# Side-chain swaps in an antibody Fv against GreA

The target is transcription elongation factor GreA from a Bacillota bacterium.

Target sequence (residues written without a prefix): MAEQEVFLTMAGLRKLQEDLVYLKTVRRKEAASSMRDALFTGGSWENPDYEMCKMELASIERQIQTLENLLGNAKVIDGQEISTDQVRVGHMVRIHDMETGEEMEFMIVGSVEADPAASKISHRSPVAQALLGRKVGDLVQVDVPAGQFVYKITAICNKTL

Starting Fv (heavy chain H:, light chain L:, each numbered sequentially): VH: EVQLLESGGGLVQPGGSLRLSCAASGLTIDRYMMTWVRQAPGKGLEWVSGIYPLVGLVYYADSVKGRFTISRDNSKNTLYLQMNSLRAEDTAVYYCAKNSRRGYSFDYWGQGTLVTVSS VL: DIQMTQSPSSLSASVGDRVTITCRSSQGISNRLAWYQQKPEKAPQSLIYAASNLQSGVPSRFSGSGSGTDFTLTISNLQPEDFATYYCQQGYTFPKTFGGGTKVEIK

Backbone model:
Amino acid sequence: MAEQEVFLTMAGLRKLQEDLVYLKTVRRKEAASSMRDALFTGGSWENPDYEMCKMELASIERQIQTLENLLGNAKVIDGQEISTDQVRVGHMVRIHDMETGEEMEFMIVGSVEADPAASKISHRSPVAQALLGRKVGDLVQVDVPAGQFVYKITAICNKTL
Amino acid sequence: EVQLLESGGGLVQPGGSLRLSCAASGLTIDRYMMTWVRQAPGKGLEWVSGIYPLVGLVYYADSVKGRFTISRDNSKNTLYLQMNSLRAEDTAVYYCAKNSRRGYSFDYWGQGTLVTVSS
Amino acid sequence: DIQMTQSPSSLSASVGDRVTITCRSSQGISNRLAWYQQKPEKAPQSLIYAASNLQSGVPSRFSGSGSGTDFTLTISNLQPEDFATYYCQQGYTFPKTFGGGTKVEIK
């Protein structure tokens, strides 16, 4: 019925578009060719090689449908300036851990592009949910099973700080 | 009483893979920064990787970036180090360590697990 | 990366002596300096955190001092169980780095 928005960076959008083209123009054609070859050498559509090729093609078609749905609901988060009056998806945020004194910086992104090693945190994470809508200088409390965390927002930027 | 117990070490050929585990008791690993430190035989200590509590940001030494992946499973209270594309210079005892509350030092260490990379 | 330079690399001392180990960072690290003791074939153990604070259970004959770039570990009244290798470590920035170690041998 209603479809969820999929937040993507411009780079992420380009990557998914390239993946879709590759699936449609390369992988699908190869799988169809493999199916023809298996049918030719096996002599029957019930042989095991044909069935494996058929399952591969079905998997490729599902991947294509998944990518088409993602792209159809995509909202680009870094292609334009976003107001930094409060934390929004697409912002680079700097926070200060009030217990440890450490600072950390990360970009809030859609779940598809979350990558902690690249400092990209899902907008659905407990930390991101607590930060969204808050302003520089705010103290933000996050209560999770592991304990209570308190952060201060020290910067909101549209790109890497 | 805090205990950290590493496992998963062994002999592996260059280019191979291993996954190290660190089972924790007496602490919740998602409350603290957790760290891997290694020591080659007869050599000093080298920091390898760390994972930040809650936020989950991860950090790597340049020598292992792109080949090693730190992770945790909070339901098992266990820290992991997936080591891929192993090289002879990765031969070391690997220690799991907990950062202190202030994040400046490693206040609890496991006993280590030996990884040997050789043909 | 912050380089940690430890000296001396080794020393020999008698029981009862006072020994001093120094550690210098390549840039300012405030008081974010820790000291560890490691005995042969054992894991390191924390001695000092935040330059001067004694870890719980560590004998009072150990002390740490310094801030900025120059740090010192002092062992007063050296005991037979204190022969070990000692490492400093900066906790200021990633990657965390260790000194090269100081081996303390009992004469």
């Amino acid at each position: 019925m209603a479809e969820q928005e999929v937040f993507l960076t411009m780079a992420g959008l380009r990557k998914l578009q390239e993946d879709l083209v590759y699936l449609k123009t390369v992988r699908r054609k190869e799988a169809a060719s493999s199916m023809r070859d298996a049918l030719f050498t096996g002599g029957s559509w019930e042989n095991p090689d044909y069935e494996m090729c058929k399952m591969e093609l079905a998997s490729i078609e599902r991947q294509i449908q998944t990518l088409e749905n993602l792209l159809g609901n995509a909202k680009v988060i870094d292609g334009q300036e976003i107001s930094t009056d409060q934390v929004r998806v697409g912002h680079m945020v700097r926070i200060h851990d009030m217990e440890t004194g450490e600072e950390m910086e990360f970009m809030i992104v859609g779940s598809v592009e979350a990558d902690p090693a690249a400092s990209k945190i899902s907008h659905r994470s407990p930390v991101a949910q607590a930060l969204l809508g808050r302003k520089v200088g705010d103290l933000v409390q996050v209560d999770v099973p592991a304990g209570q965390f308190v952060y201060k927002i020290t910067a909101i930027c549209n790109k890497t700080l | 009483e805090v205990q950290l117990l590493e496992s998963g070490g062994g002999l592996v050929q260059p280019g191979g893979s291993l996954r190290l585990s660190c089972a924790a008791s007496g602490l919740t690993i998602d409350r603290y920064m957790m760290t891997w430190v290694r020591q080659a035989p007869g050599k000093g200590l080298e920091w390898v990787s760390g994972i930040y509590p809650l936020v989950g940001l991860v950090y790597y030494a340049d020598s292992v970036k792109g080949r090693f992946t730190i992770s945790r499973d909070n339901s098992k209270n266990t820290l992991y180090l997936q080591m891929n594309s192993l090289r002879a210079e990765d031969t070391a005892v690997y220690y799991c360590a907990k950062n202190s509350r202030r994040g400046y030092s490693f206040d609890y260490w496991g006993q280590g697990t030996l990884v040997t990379v050789s043909s | 990366d912050i380089q940690m330079t430890q000296s001396p690399s080794s020393l020999s001392a008698s029981v009862g002596d006072r020994v001093t180990i120094t550690c210098r960072s390549s840039q300012g690290i405030s008081n974010r300096l820790a000291w560890y003791q490691q005995k042969p074939e054992k894991a390191p153990q924390s001695l000092i955190y935040a330059a001067s604070n004694l870890q719980s259970g560590v004998p009072s004959r150990f002390s740490g001092s310094g801030s900025g770039t120059d740090f010192t570990l002092t062992i007063s009244n050296l005991q037979p169980e204190d022969f070990a290798t000692y490492y400093c470590q900066q906790g200021y920035t990633f990657p965390k780095t260790f000194g090269g170690g100081t081996k303390v041998e009992i004469k």

All structures and outcomes here are computed predictions, and none has been tested by experiment.

1. In the starting design, H:L57 of CDR-H2 rests against the target's M104, F106, S119 and I121. What does H:L57Y do? The modelled interface deteriorates sharply, leaving no reliable pose, so the starting design remains the current lead. A rigid ring with a polar tip may be too large for the space that leucine fills.

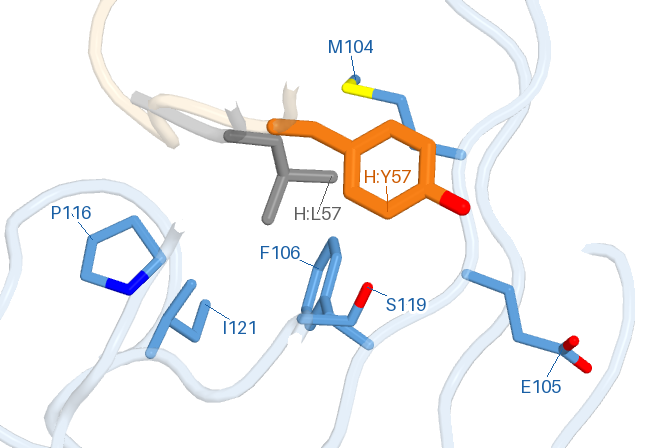
H:L57Y near M104, F106, S119 and I121, with the old side chain in gray, the new one in orange and target residues in blue. Only one of the repeated predictions is pictured each time, with dashes for its possible hydrogen bonds; a bond that most other predictions lack is treated as absent in the text.

2. H:R31 in CDR-H1 and H:R101 in CDR-H3 both form salt bridges with E99, and H:R31 also lies against F149. How does a candidate with H:R31F and H:R101L fare? Predicted binding is greatly reduced, and the lead stands. Neither hydrophobic replacement can pair with a carboxylate, so E99 is probably left without a charged partner.

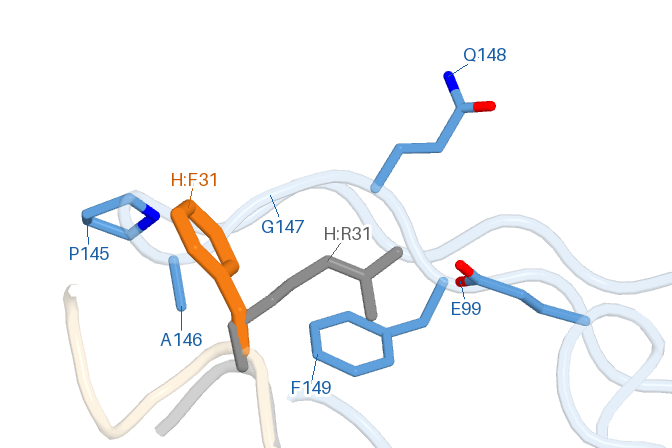
H:R31F with E99, A146, Q148 and F149.

3. Within CDR-H2, H:Y52 hydrogen-bonds to E102 and lies against M104, H:V55 contacts M104, F106, I121 and V127, and H:L57 shares much of that surface. What follows from H:Y52A, H:V55I and H:L57G? The combination is predicted to be strongly deleterious and is dropped. Alanine and glycine remove considerable packing surface, a plausible cause, although the effect of isoleucine cannot be separated from theirs.

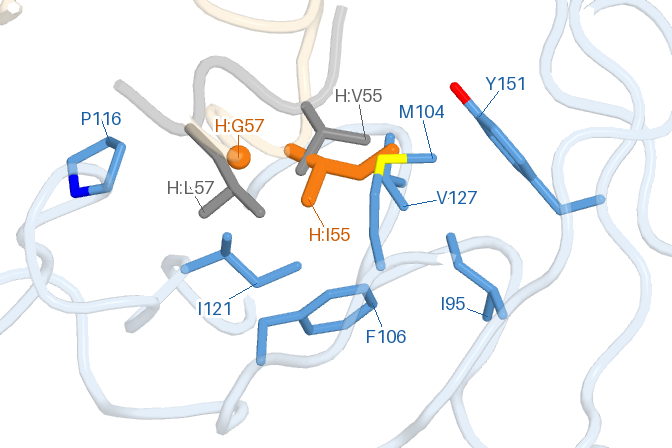
H:V55I and H:L57G with M104, F106, I121 and V127.

4. This candidate carries H:R31H, at a salt bridge to E99, and H:L57A, beside M104 and F106. What is the effect? Predicted binding falls steeply, and neither swap is kept. Histidine is shorter than arginine and mostly uncharged, while alanine lacks leucine's reach. Either loss could explain why no dependable pose emerges.

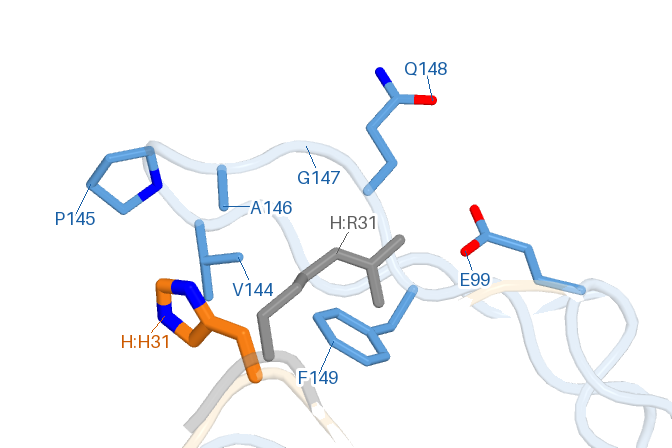
H:R31H with E99, G147, Q148 and F149.

5. H:T28 in CDR-H1 touches A146, H:V55 sits among M104, F106, I121 and V127, and H:V58 in CDR-H2 touches A117. What happens when H:T28L, H:V55Y and H:V58F enlarge these side chains? The modelled interface deteriorates badly, and the lead is unchanged. Crowding around the enclosed H:V55 site is a reasonable guess, but no swap is tested separately.

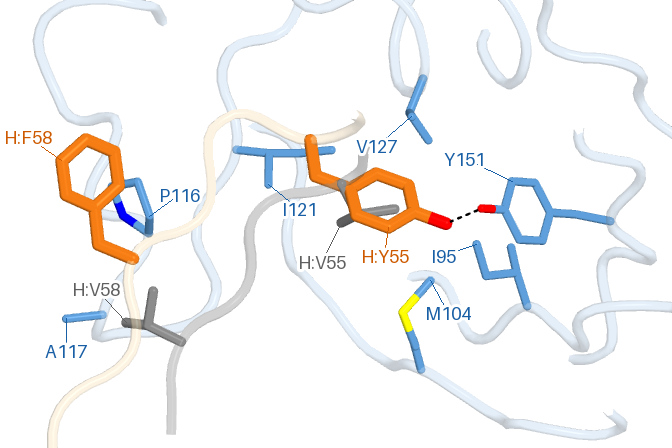
H:V55Y and H:V58F with M104, P116, A117, I121 and V127.

6. Consider H:Y52N at the hydrogen bond to E102, H:V55F in the hydrophobic patch around F106, and H:R101G at a salt bridge to E99. How do they perform together? Predicted binding is much reduced, so the candidate is set aside. It gives up an aromatic ring and a positive charge while adding bulk in a confined spot, and any of these might be responsible.

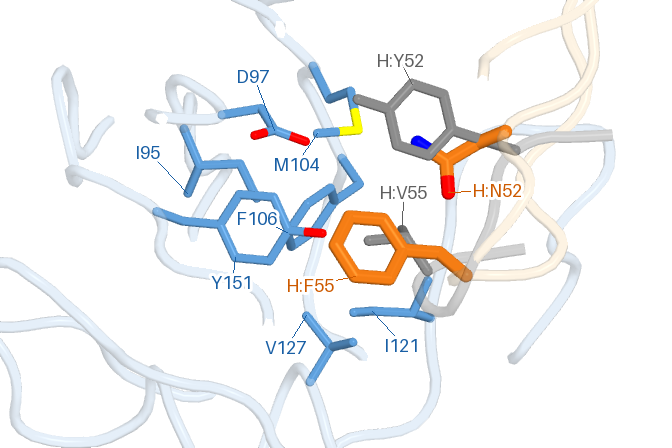
H:V55F and H:Y52N with D97, M104, F106, I121 and V127.

7. H:P53 in CDR-H2 leans on the ring of F149. What does H:P53D do by itself? It is predicted to be highly deleterious, and proline stays. Aspartate brings a negative charge up to an aromatic face on a surface that already carries D97, E99 and E102, which probably makes that charge costly.

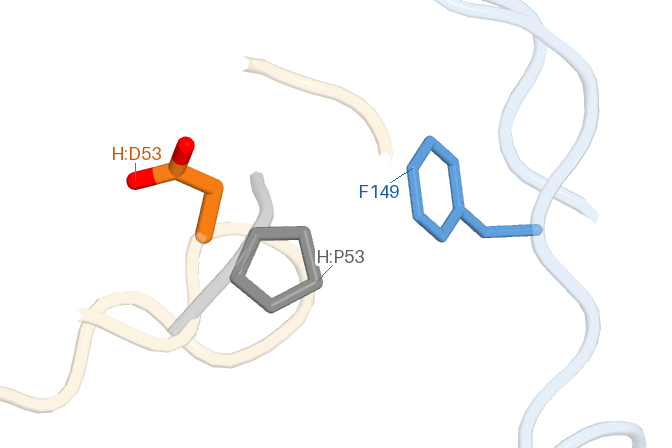
H:P53D beside F149.

8. H:Y52 engages E102 and M104, whereas H:G56 in CDR-H2 only grazes P116, and H:R102 in CDR-H3 only grazes T100 and E102. What comes of H:Y52H, H:G56Q and H:R102S? The modelled interface deteriorates severely, and the lead holds. Histidine may not reach as far as tyrosine, and replacing glycine may strain the loop, but the candidate does not distinguish these possibilities.

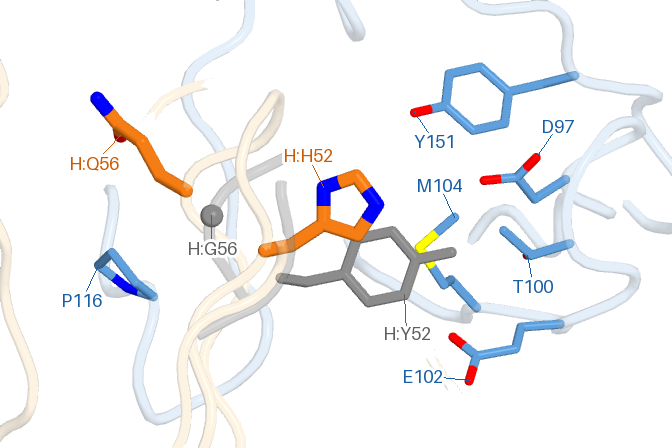
H:Y52H and H:G56Q with D97, E102, M104 and P116.

9. H:T28K puts a positive charge where threonine meets A146, and H:L57M puts an unbranched chain where leucine meets M104, F106, S119 and I121. How does the pair compare with the current lead? Predicted binding is far weaker, and both swaps are discarded. Methionine may lack the shape this site needs, though lysine could equally be at fault.

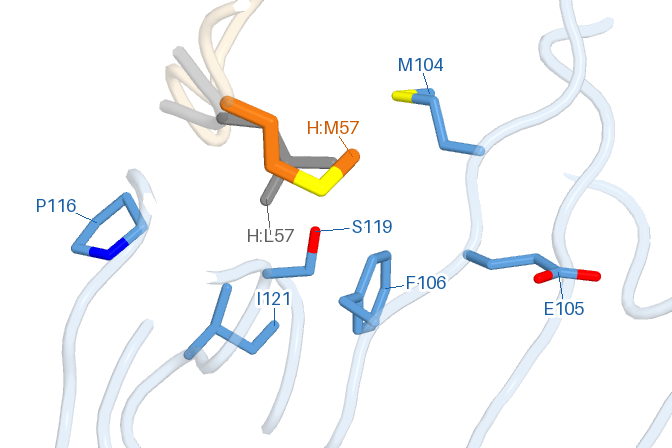
H:L57M with M104, F106, S119 and I121.

10. H:P53 contacts F149, H:Y104 in CDR-H3 brushes T100, and L:R32 in CDR-L1 brushes G101. What is the result of H:P53L, H:Y104K and L:R32E? Together they are predicted to be very deleterious, and none is retained. Glutamate may be repelled by the acidic stretch around G101, or leucine may fit poorly beside F149. The sparse original contacts do not settle the matter.

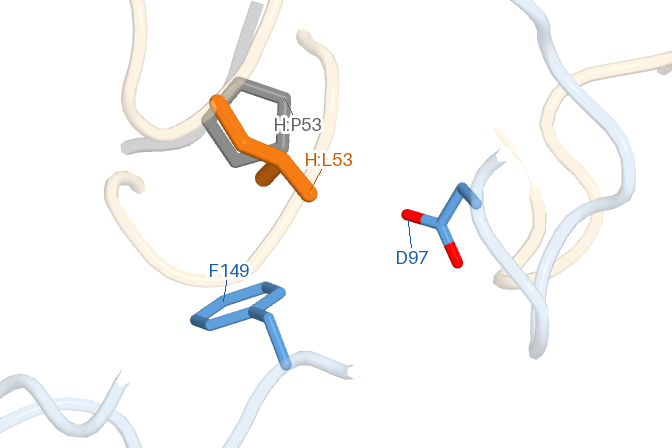
H:P53L with D97 and F149.

11. H:R31 pairs with E99 and lies against F149. What happens with H:R31Y alone? Predicted binding is markedly reduced, so arginine remains. Tyrosine could in principle pack against F149, but it cannot make a salt bridge. Together with the phenylalanine and histidine candidates, this suggests that the position needs arginine's charge or flexible reach.

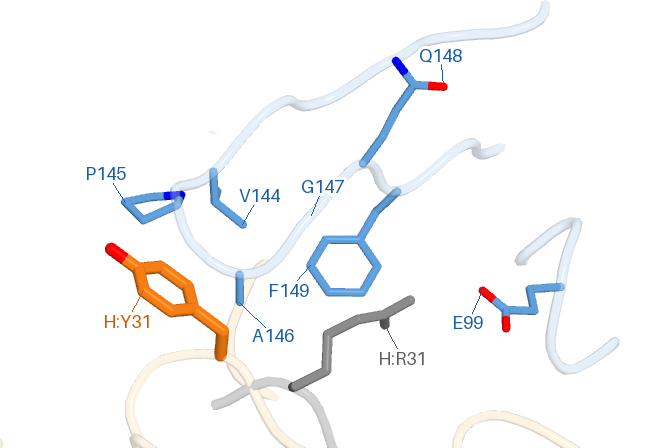
H:R31Y with E99, A146, Q148 and F149.

12. H:Y52 hydrogen-bonds to E102 and packs against both E102 and M104. How does the single swap H:Y52E fare? The modelled interface deteriorates drastically, and tyrosine is kept. Glutamate probably repels E102 and nearby D97. Like the alanine, asparagine and histidine tried here, it also lacks tyrosine's long aromatic side chain and hydroxyl tip.

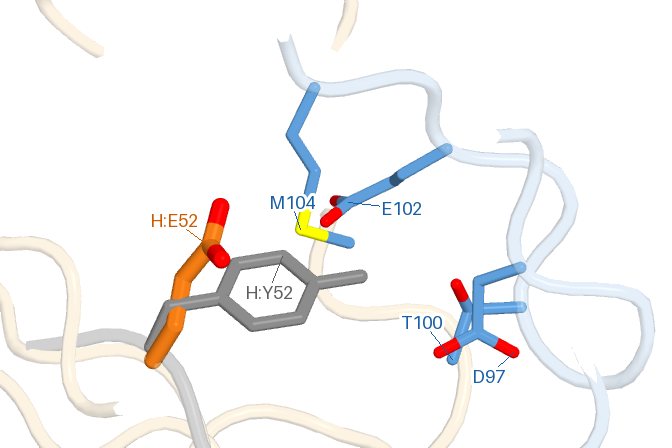
H:Y52E with D97, T100, E102 and M104.

13. H:L54 in CDR-H2 is surrounded by V127, V142, V144, F149 and Y151. What does H:L54Y do? The swap is predicted to be strongly deleterious, leaving the starting design as the current lead. These residues form a largely hydrophobic pocket, which likely has neither room for the ring nor a good partner for its hydroxyl.

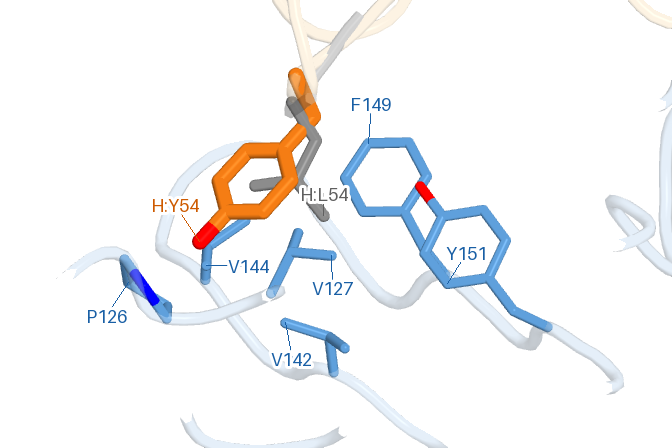
H:L54Y with V127, V142, V144, F149 and Y151.

14. H:R101 forms a salt bridge with E99, while L:K96 in CDR-L3 makes no consistent contact with the target. What follows from H:R101K and L:K96R? Predicted binding is improved, and this candidate becomes the current lead. H:K101 preserves the salt bridge to E99, and L:R96 adds one to E102. Arginine's longer reach and broad charged tip plausibly explain the new contact, though the gain belongs to the pair of swaps.

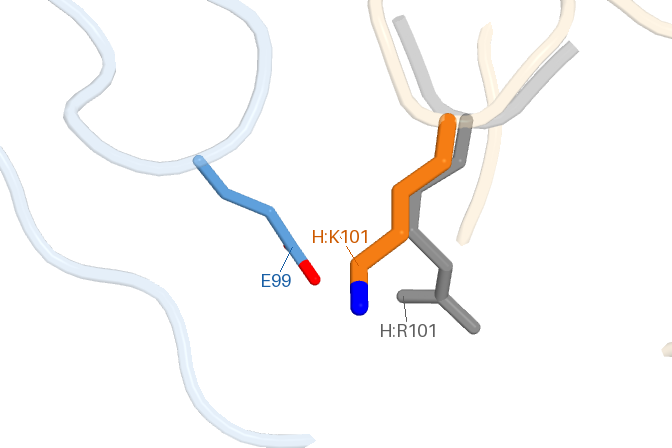
H:R101K beside E99.

15. In the current lead, H:L57 contacts M104, F106, P116, S119 and I121. What is the effect of H:L57P? Predicted binding drops heavily, with no trustworthy pose, and the swap is rejected. Proline has little reach and constrains the backbone. Larger, smaller and unbranched replacements have all appeared in poorly scoring candidates, suggesting that leucine's particular shape matters.

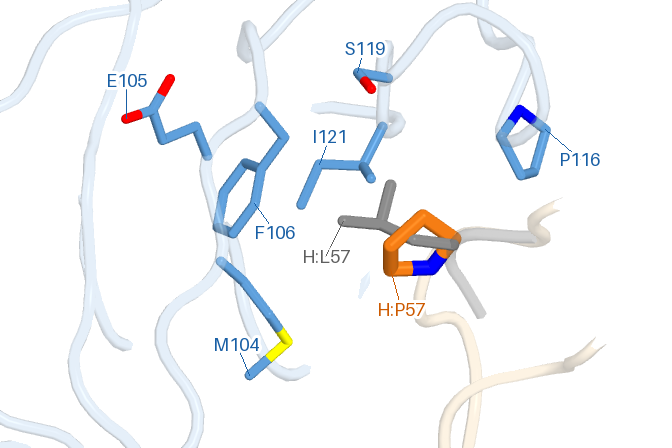
H:L57P with M104, F106, P116, S119 and I121.

16. H:V58 lies against P116 and A117 in a target loop. What does H:V58L do? The modelled interface improves, and the swap is carried forward. H:L58 keeps both contacts and forms a backbone-to-backbone hydrogen bond with P116. Elsewhere, H:Y52 trades its hydrogen bond to E102 for bonds to D97 and T100, and H:L54 gains contact with P126. Since leucine's side chain cannot make these hydrogen bonds, it probably lets CDR-H2 settle a little differently.

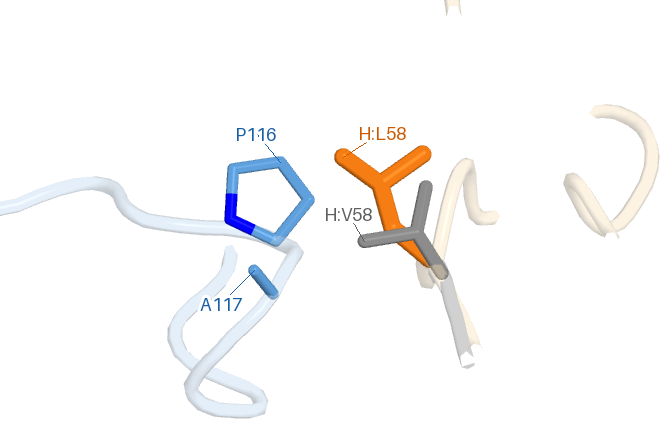
H:V58L with P116 and A117.

17. H:P53 rests on F149, H:N99 in CDR-H3 has no lasting target contact, and H:Y104 skims T100 and E102. How do H:P53N, H:N99Q and H:Y104L fare? The combination is predicted to be beneficial and becomes the current lead. H:N53 stays against F149 and hydrogen-bonds to D97 and Y151, while H:L104 packs against T100. H:Q99 still makes no regular contact, and H:L54 loses its contact with Y151. A neutral amide can donate a hydrogen bond to D97, unlike the charged aspartate or the leucine tried earlier. That may account for the gain, but no candidate isolates it.

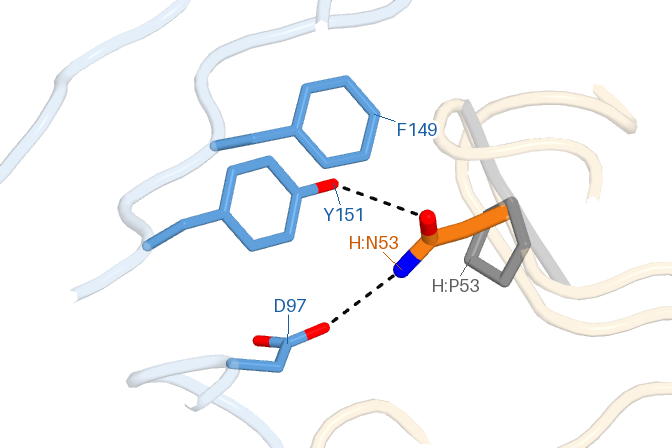
H:P53N with D97, F149 and Y151.

The best design overall is candidate 17, which carries H:P53N, H:V58L, H:N99Q, H:R101K, H:Y104L and L:K96R. Its predicted binding is greatly improved over the start, and its interface is modelled with confidence.

Final Fv: VH: EVQLLESGGGLVQPGGSLRLSCAASGLTIDRYMMTWVRQAPGKGLEWVSGIYNLVGLLYYADSVKGRFTISRDNSKNTLYLQMNSLRAEDTAVYYCAKQSKRGLSFDYWGQGTLVTVSS VL: DIQMTQSPSSLSASVGDRVTITCRSSQGISNRLAWYQQKPEKAPQSLIYAASNLQSGVPSRFSGSGSGTDFTLTISNLQPEDFATYYCQQGYTFPRTFGGGTKVEIK

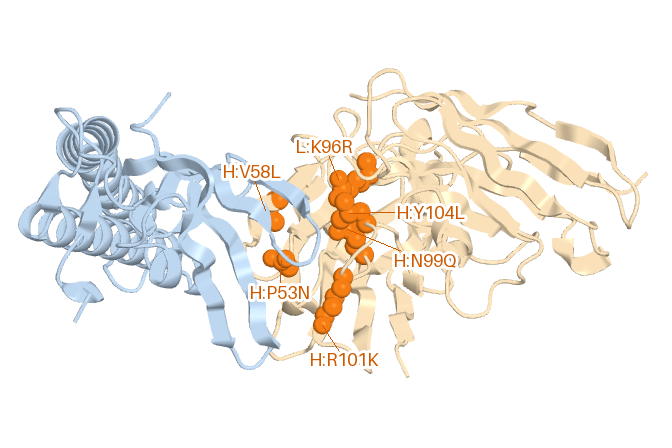
The final complex, with the target in pale blue, the binder in pale orange and side chains that differ from the start as orange spheres.

Against GreA, the predictions favor a CDR-H2 that presents modestly sized aliphatic side chains to the target's hydrophobic surface. H:L54 fits among V127, V142, V144 and F149, H:V55 meets M104, F106, V127 and Y151, and H:L57 covers M104, F106, S119 and I121. At the edge, leucine is preferred to valine at H:58, beside P116 and A117.

The neighboring acidic stretch is best served in the models by hydrogen-bond donors and positive charges. H:Y52 bonds to D97 and T100, and H:N53 to D97 and Y151. H:R31 pairs with E99 and also bonds to the backbone of Q148, L:R96 pairs with E102, and L:R32 bonds to the backbone of G101. H:K101 is carried along, but its salt bridge is not among the final design's main contacts.

The predictions argue against tyrosine at H:31, H:54 or H:57, proline at H:57, and acidic side chains at H:52 or H:53. Aromatic rings at H:55 and very small residues at H:57 also look unfavorable, though they appear only alongside other swaps.